The starting design is a nanobody that sits across a helix and a neighbouring strand of its target, an acylphosphatase from an unclassified Pseudoclavibacter. All structures and binding effects described here come from calculation, not experiment.

Target sequence: MGRARQVGRARQVGKGCASHPTPTGVFPDFRLGKHNVAMRRVNVIVAGTVQGVGYRFTTAQEAQRLGVSGWVRNLHDGRVEAELEGEEHQVDALLAWMSKGPPYAEVTASRVSERTPKGTEGFRVVR

Starting nanobody, numbered sequentially rather than by an antibody scheme: DVQLQASGGGSVQAGGSLRLSCVASQNIDSFMYMGWYRQVPGSQRERVALIVSDGTTYAGSVEGRFTISRDNAKNSIYLQMNNLKPEDSAVYYCRALGERVYWGQGTQVTVSS

Here is the predicted structure of the unmutated complex.
């Protein structure tokens, strides 16, 4: 699988989706501020030089910056696994970043799988 | 610079079939995923189908009727659209996620009653 340095421009105009009630959230008009009717969740596994280089920690920092929920962990075989949940543009941005990782990482392969959103809050580094 | 060229649109009667193609200017195995989106004038683009490492996903409105596939040797993905309905009429766009999001130019699909 390929790699990416950054997500291109995602134009999901959905500023704002407070933990607020939004009676009009059923309408698929992205002009409704901060709400988003649909969440996306993916599982991603990356291979290469991805352990021992700060990959999990920096992925978590980037997830927090982008507003993506989920988790990241090392696998016993040297790969890194994550689950990412958020709006499509947020998840795409994090995936694009993960294709490169921090300066000392080298991602040589990746595997992305769709998952059903779970309503996860926050982003954690797990064991 | 990545170029995605979508083709294969056209006009058909309801119940008919079309096959869209999207050719990338680089090896598509370097993308994290690819997919098809569509847009009706005045609306946002909506996801129709994705092809990821270990499977495919579809919008509920097209499941069972549309099939996304990939041919790495031709740097292409395809969308086979069967049992087309008037509500499938839209401009269809190829999308790839690599170092950023890449979009192809659209190809018009028109389904008449």
């Amino acid at each position: 699988m390929g790699r990416a340095r950054q997500v291109g421009r995602a134009r999901q105009v959905g500023k704002g989706c407070a933990s607020h009630p939004t009676p009009t959230g059923v309408f698929p008009d992205f002009r409704l501020g901060k709400h988003n009717v649909a969440m996306r969740r993916v599982n991603v596994i990356v291979a290469g030089t991805v352990q021992g280089v700060g990959y999990r920690f920096t992925t978590a920092q980037e997830a927090q910056r982008l507003g993506v929920s989920g988790w990241v962990r090392n696998l016993h075989d040297g790969r890194v696994e994550a689950e990412l949940e958020g709006e499509e543009h947020q998840v795409d941005a994090l995936l694009a970043w993960m294709s490169k990782g921090p300066p000392y990482a080298e991602v040589t392969a990746s595997r992305v799988s769709e998952r059903t959103p779970k309503g996860t809050e926050g982003f954690r580094v797990v064991r | 610079d990545v170029q995605l060229q979508a083709s294969g649109g056209g006009s058909v009667q309801a119940g008919g079939s079309l096959r869209l193609s999207c050719v990338a200017s680089q090896n598509i195995d370097s993308f994290m995923y690819m997919g098809w989106y569509r847009q009706v004038p005045g609306s946002q683009r909506e996801r129709v189908a994705l092809i990821v490492s270990d499977g495919t996903t579809y919008a509920g409105s097209v499941e069972g009727r549309f099939t996304i596939s990939r041919d790495n040797a031709k740097n292409s993905i395809y969308l086979q659209m069967n049992n087309l309905k008037p509500e499938d009429s839209a401009v269809y766009y190829c999308r790839a996620l690599g170092e950023r999001v890449y979009w192809g130019q659209g190809t018009q699909v028109t389904v008449s009653s």

The binder's CDR2 follows the strand. Its Ser53 pairs backbone to backbone with target Val112, while Val52, Asp54 and Thr57 meet the target from Arg111 to Glu114. On the helix, binder Tyr33 hydrogen-bonds to Asp92, Arg95 forms salt bridges with Glu88 and Asp92, and Leu97 rests against Asp92 and Leu95. Binder Met32 spans both elements, touching Leu95 and Val112. From the framework, Tyr37 hydrogen-bonds to target Glu88, and Arg47 pairs with target Glu114.

The first candidate combines S30R, V52L and E99K, and is predicted to strengthen binding greatly. Binder Leu52 keeps valine's contact with target Val112 and extends to Ser113. Binder Lys99 lies against target Lys100, which the glutamate only grazed, while position 30 still has no steady partner. As the pose shifts, binder Met32 reaches target Ser110, the Gly98 backbone bonds to target Ser99, and Arg47 loses its salt bridge to Glu114. No single replacement can be credited, and all three enter the working design.

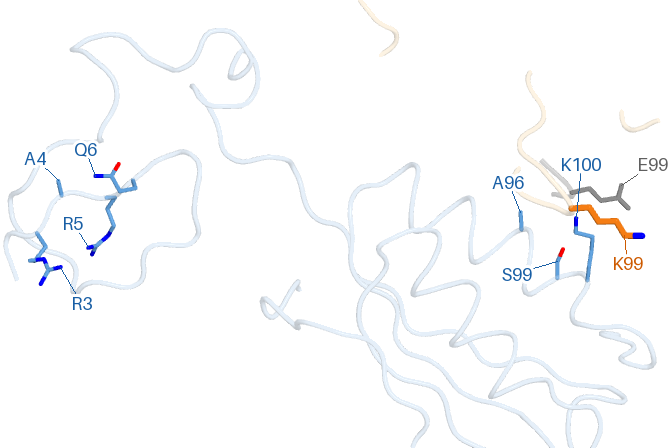
E99K near target Ala96, Ser99 and Lys100, with the old side chain gray, the new one orange and target residues blue. Only one of the repeated predictions is pictured each time, with dashes for its possible hydrogen bonds; the description keeps to bonds found in a majority of the models.

Y33R, in CDR1, is strongly disfavored by the calculation. In the working design, the tyrosine hydrogen-bonds to target Arg40 and Asp92 and lies against both, as well as Leu95. Arginine trades this for salt bridges to Glu88, Asp92 and Glu114 in an altered pose. Matching the target's acidic groups apparently cannot make up for the tyrosine's fit.

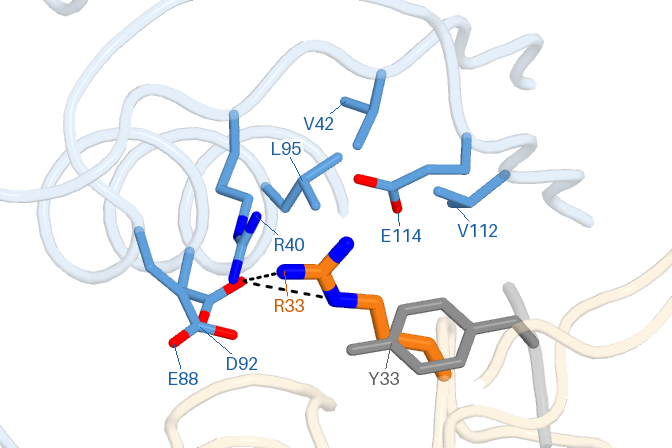
Y33R among target Arg40, Glu88, Asp92, Leu95 and Glu114.

With R30Y, Y33W and S53R together, computed binding goes down sharply. The candidate cannot be placed reliably, so its contacts are unknown. It alters both Tyr33 and the strand-pairing Ser53, and may bring a positive charge close to target Arg111, but these effects cannot be separated.

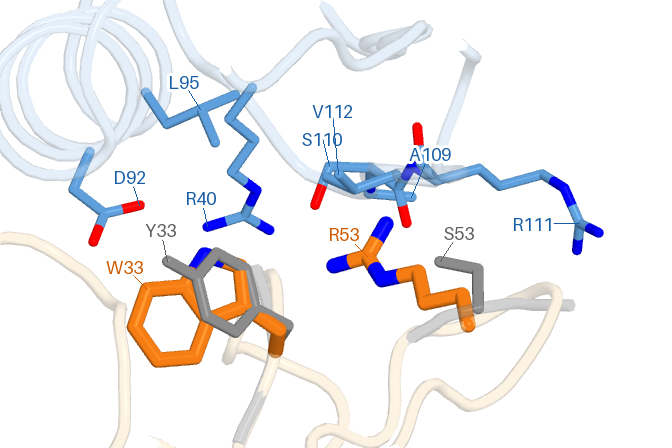
Y33W and S53R overlaid on the earlier pose, near target Arg40, Asp92, Arg111 and Val112.

The combination L52S, T57G and L97F is predicted to be very damaging. No dependable binding mode emerges. The CDR2 replacements strip away side-chain surface that met target Val112, Ser113 and Glu114, while phenylalanine adds bulk where leucine touched Asp92, Leu95 and Ala96. Either change could disturb the fit.

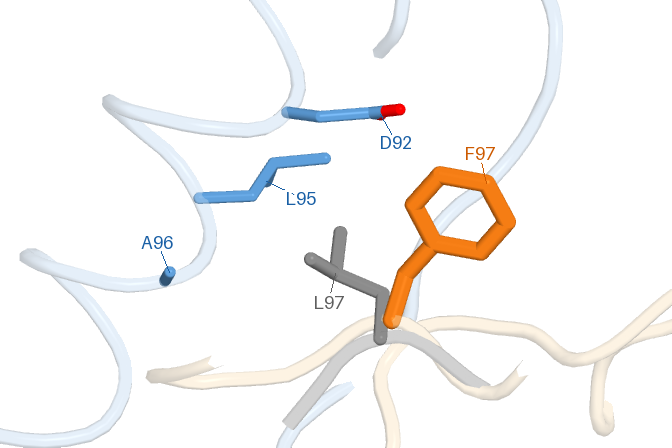
L97F overlaid on the earlier pose, beside target Asp92, Leu95 and Ala96.

A candidate carrying S53A, L97F and G98F is predicted to weaken binding considerably. In the shifted pose, binder Phe97 touches the same helix residues as leucine did. Ala53, however, keeps only its contact with target Arg111 and loses the hydrogen bonds to Val112. The backbone bond from position 98 to target Ser99 also goes, as does binder Lys99's contact with Lys100. The loosening at both strand and helix plausibly explains the result.

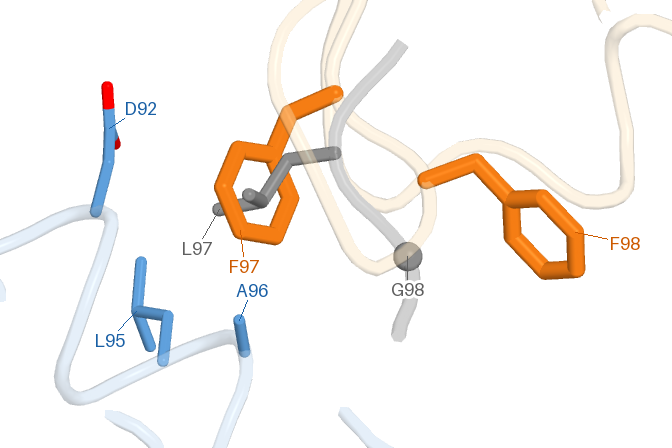
L97F and G98F with target Asp92, Leu95 and Ala96.

The calculation heavily disfavors Y33H, R95F and K99Q in combination. The binder's position becomes uncertain. Target Asp92 previously had both a hydrogen bond from Tyr33 and a salt bridge from Arg95; histidine has a shorter reach, and phenylalanine offers no charge. Glutamine also replaces the lysine that met target Lys100, so the blame cannot be apportioned.

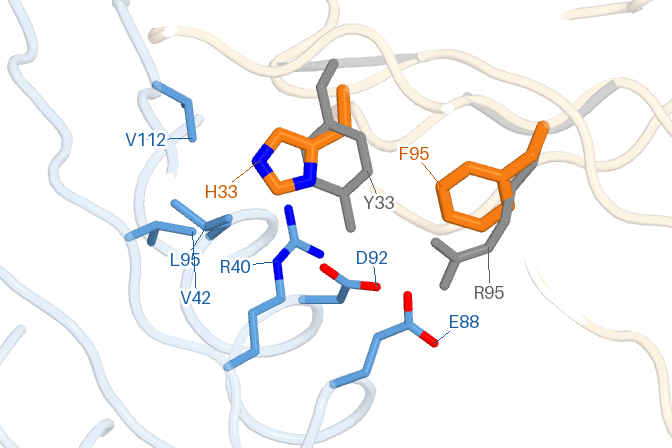
Y33H and R95F overlaid on the earlier pose, near target Arg40, Glu88, Asp92 and Leu95.

L52W alone brings a steep fall in computed binding. Leucine lies against target Val112 and Ser113, whereas the tryptophan candidate finds no convincing placement. A large, rigid ring may be too much for a site so close to the paired backbones.

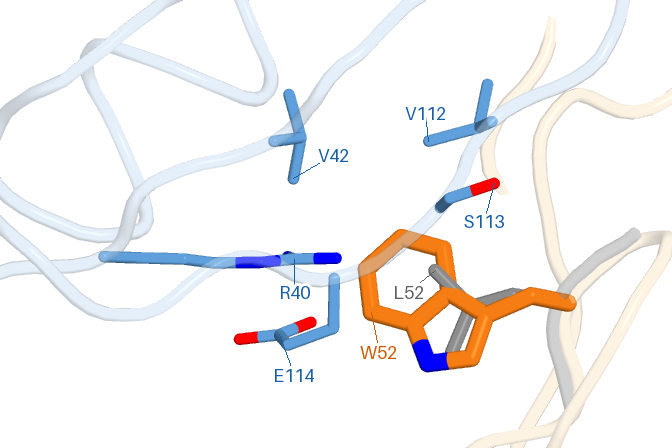
L52W overlaid on the earlier pose, near target Arg40, Val112, Ser113 and Glu114.

Next door, S53I is predicted to weaken binding. Isoleucine still touches target Arg111, but the pose moves and serine's hydrogen bonds to Val112 disappear, including the backbone pairing. Isoleucine has no hydroxyl, and its branching near the main chain may hinder a close approach to the strand.

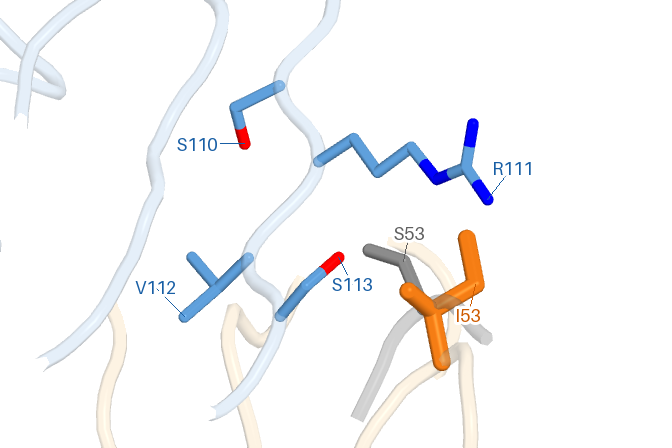
S53I beside the target strand from Ser110 to Ser113.

Y33P, L50Q and L52K together are predicted to be highly damaging. No trustworthy complex is obtained. Proline removes the tyrosine's ring and hydroxyl and constrains the loop, while lysine puts a charge where leucine met target Val112. Binder Leu50 only brushed target Arg40, and its share in the loss is unknown.

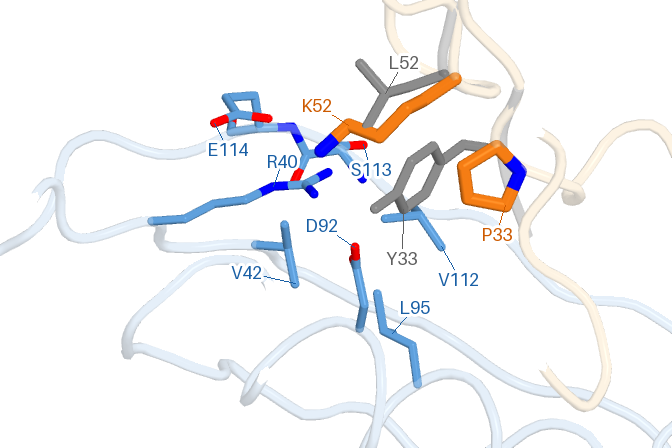
Y33P and L52K overlaid on the earlier pose, near target Arg40, Asp92, Leu95 and Val112.

For F31Q, computed binding drops a long way. The binding mode becomes uncertain even though Phe31 has no steady contact with the target, so contacts do not explain the result. The ring may support the shape of CDR1, which presents Met32 and Tyr33.

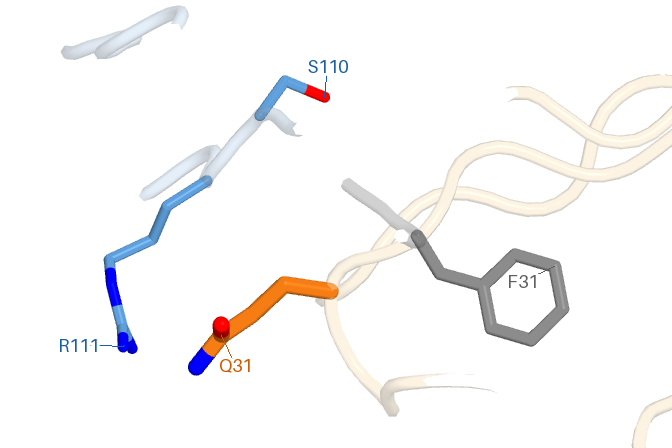
F31Q with target Ser110 and Arg111.

L52G is predicted to weaken binding severely. Glycine leaves no side chain to cover target Val112 and Ser113, and the candidate has no well-defined placement. Lost nonpolar surface and a more flexible CDR2 could both contribute.

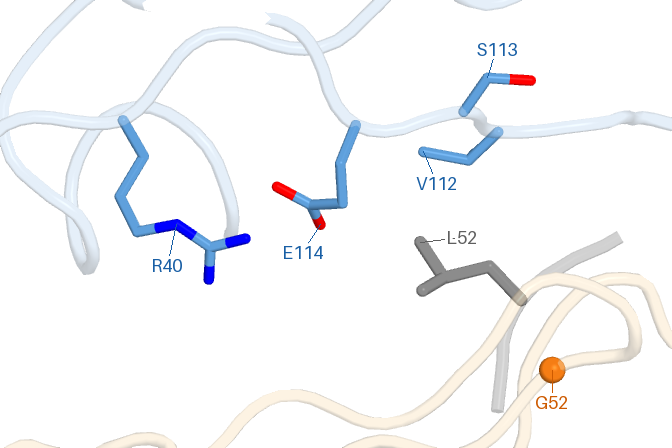
L52G near target Arg40, Val112, Ser113 and Glu114.

In CDR3, R95N is strongly disfavored by the calculation. The arginine forms a salt bridge with target Asp92; with asparagine, the complex cannot be modelled with confidence. Asparagine is polar but short and neutral, which suggests that this position needs reach, positive charge or both.

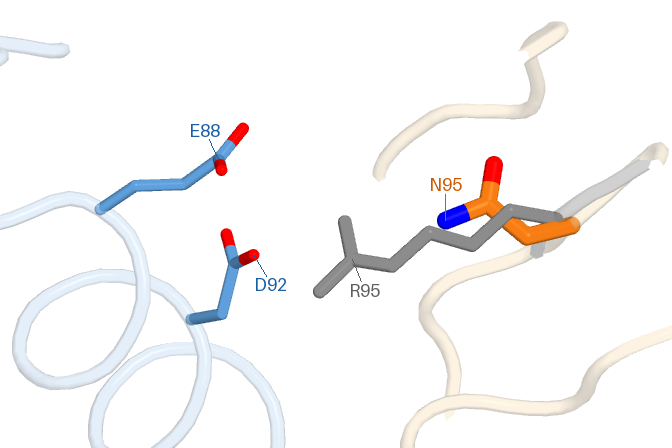
R95N overlaid on the earlier pose, facing target Glu88 and Asp92.

Computed binding goes far down with L52E. Again, no reliable arrangement is found. A carboxylate is probably a poor substitute for leucine against nonpolar target Val112, particularly with Glu114 nearby. Together with the tryptophan and glycine results, this points to a medium-sized hydrophobic side chain.

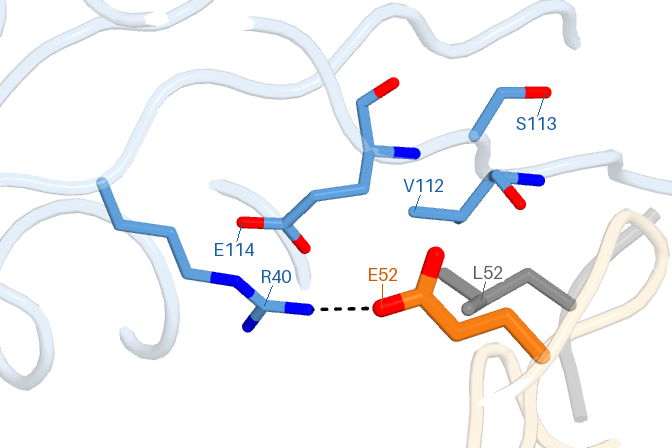
L52E near target Arg40, Val112, Ser113 and Glu114.

Y33W, now on its own, is predicted to be very damaging. The binder's placement is left unresolved. Tryptophan is aromatic but wider than tyrosine, and lacks the hydroxyl suited to bonding with target Arg40 and Asp92. An aromatic ring alone seems insufficient here.

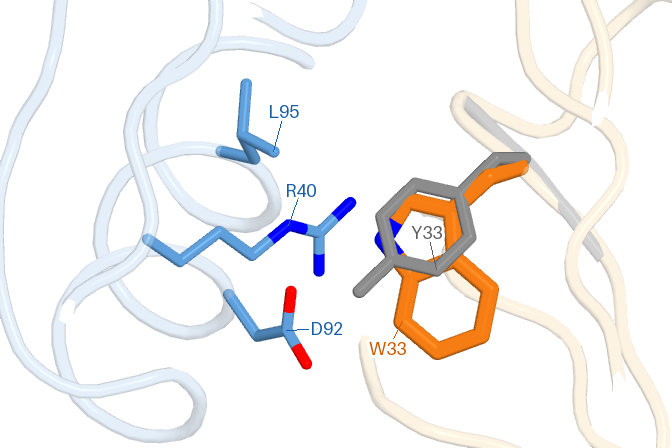
Y33W overlaid on the earlier pose, near target Arg40, Asp92 and Leu95.

G98Y, in CDR3, is predicted to strengthen binding. The pose adjusts, yet tyrosine makes the same backbone hydrogen bond to target Ser99 as glycine did, so the contacts offer no clear explanation. Tyrosine may restrict the loop to a useful shape. The replacement joins the working design.

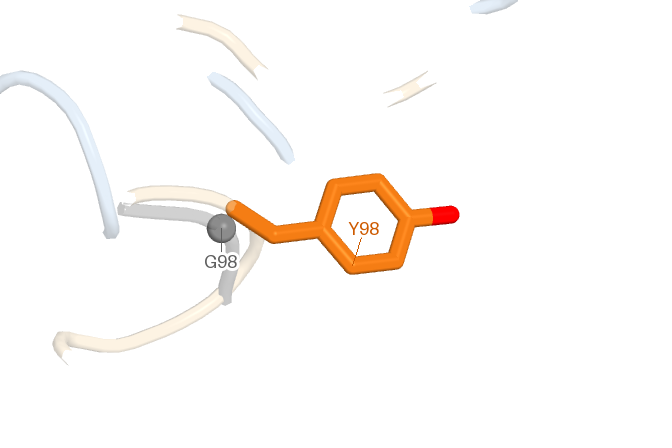
Close-up of G98Y, with no target residue near enough to be drawn.

S53Y is predicted to be tolerated, leaving binding about the same. With a shift in pose, tyrosine gives up serine's additional hydrogen bond to the target Val112 backbone and gains one to Arg111. Unlike isoleucine, it preserves the backbone-to-backbone pairing, which suggests that this pairing matters more than side-chain size. The working design keeps serine.

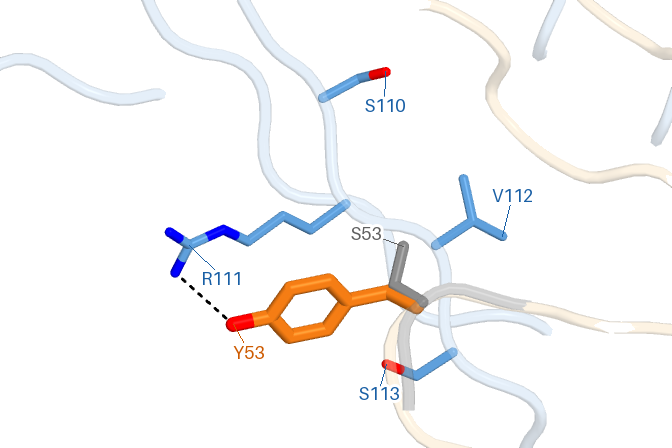
S53Y beside target Ser110, Arg111, Val112 and Ser113.

Y98D is predicted to weaken binding greatly. The pose changes, but the backbone bond to target Ser99 survives, leaving the loss unexplained by contacts. Since glycine also does better than aspartate, the missing ring is unlikely to be the whole cause; a negative charge may be unwelcome here.

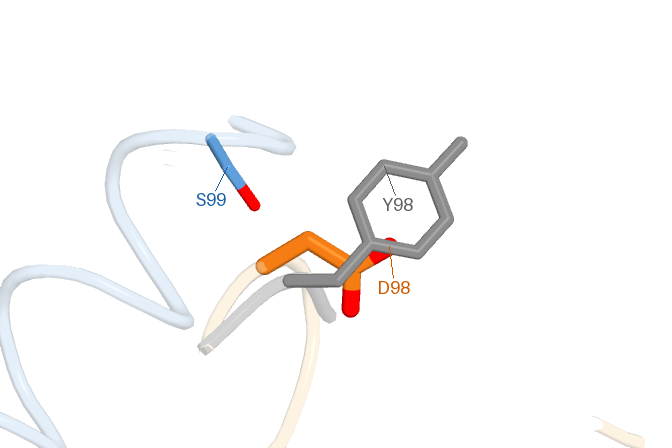
Y98D near target Ser99, with the old binder overlaid on the new pose.

L97V is predicted to be highly advantageous. Valine retains the contact with target Asp92 but lets go of Leu95 and Ala96. Binder Tyr33 picks up contact with Leu95, while binder Arg95 loses a salt bridge to Glu88. The smaller side chain may let its neighbours settle better against the helix, outweighing the lost contacts. It is carried into the working design.

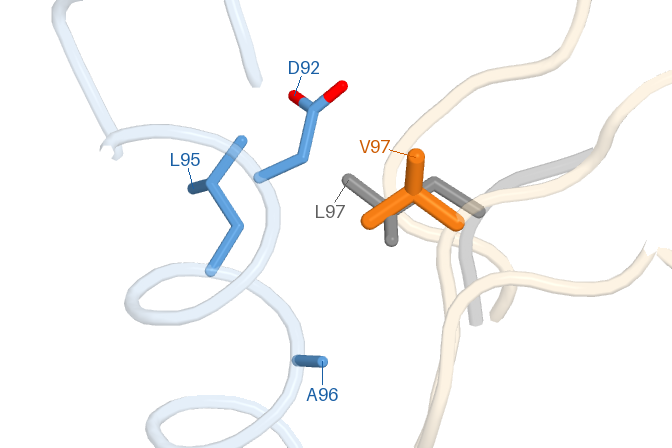
L97V beside target Asp92, Leu95 and Ala96.

With M32W, L50W and V97R, computed binding goes down heavily. No credible placement results. Binder Met32 had nestled among target Leu95, Met98, Ser99, Ser110 and Val112, where a rigid tryptophan may not fit. The other replacements add bulk near target Arg40 and Glu114 and against Asp92, so crowding is plausible but cannot be traced to one position.

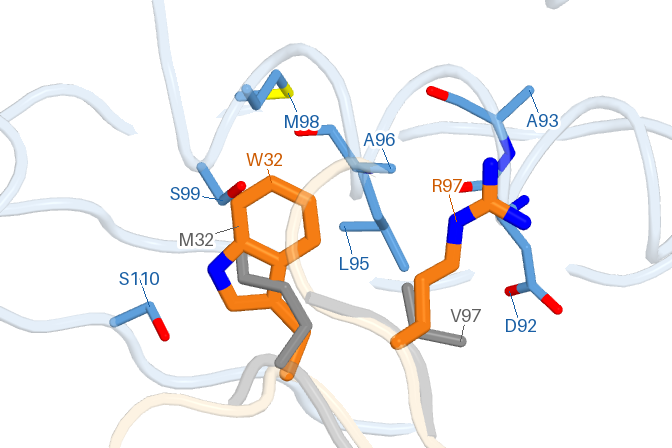
M32W and V97R overlaid on the earlier pose, near target Asp92, Leu95, Met98 and Ser99.

The best design overall carries S30R, V52L, L97V, G98Y and E99K. It is predicted to bind far better than the start, with a confidently modelled interface in which binder Arg30 now hydrogen-bonds to the backbone of target Thr108, Arg47 pairs with Glu88, and Tyr98 rests against Ser99.

Final sequence: DVQLQASGGGSVQAGGSLRLSCVASQNIDRFMYMGWYRQVPGSQRERVALILSDGTTYAGSVEGRFTISRDNAKNSIYLQMNNLKPEDSAVYYCRAVYKRVYWGQGTQVTVSS

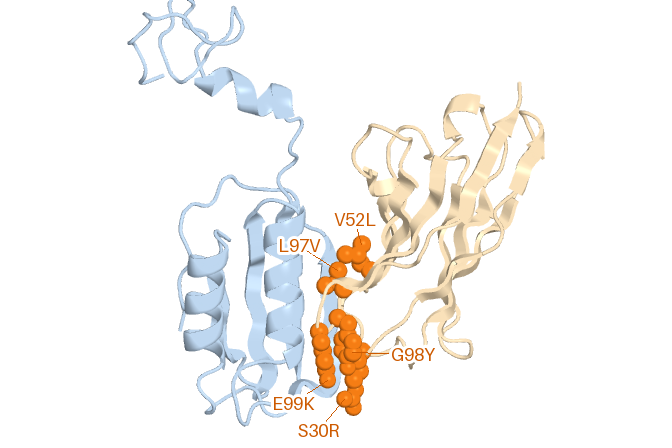
The whole final complex, with the target pale blue, the binder pale orange and side chains that differ from the start as orange spheres.

The predictions favor a binder that holds the target's helix and strand together. On the strand, they favor a medium-sized hydrophobic residue at binder position 52, as leucine provides against Val112 and Ser113. Position 53 should preserve the backbone pairing with Val112, which both serine and tyrosine do. Between strand and helix, binder Met32 covers a largely nonpolar patch, although it is never varied alone.

On the helix, the predictions favor tyrosine at binder position 33, bonding to target Arg40 and Asp92, and arginine at 95, pairing with Asp92. Compact valine is preferred to leucine at 97, and tyrosine to glycine or aspartate at 98. Phe31 is best retained despite its lack of steady target contact.

The calculation disfavors tryptophan, glycine or glutamate at binder position 52, arginine or tryptophan at 33, isoleucine at 53, asparagine at 95 and aspartate at 98. Against this target, a close fit that keeps the key hydrogen bonds appears to count for more than added bulk or extra salt bridges.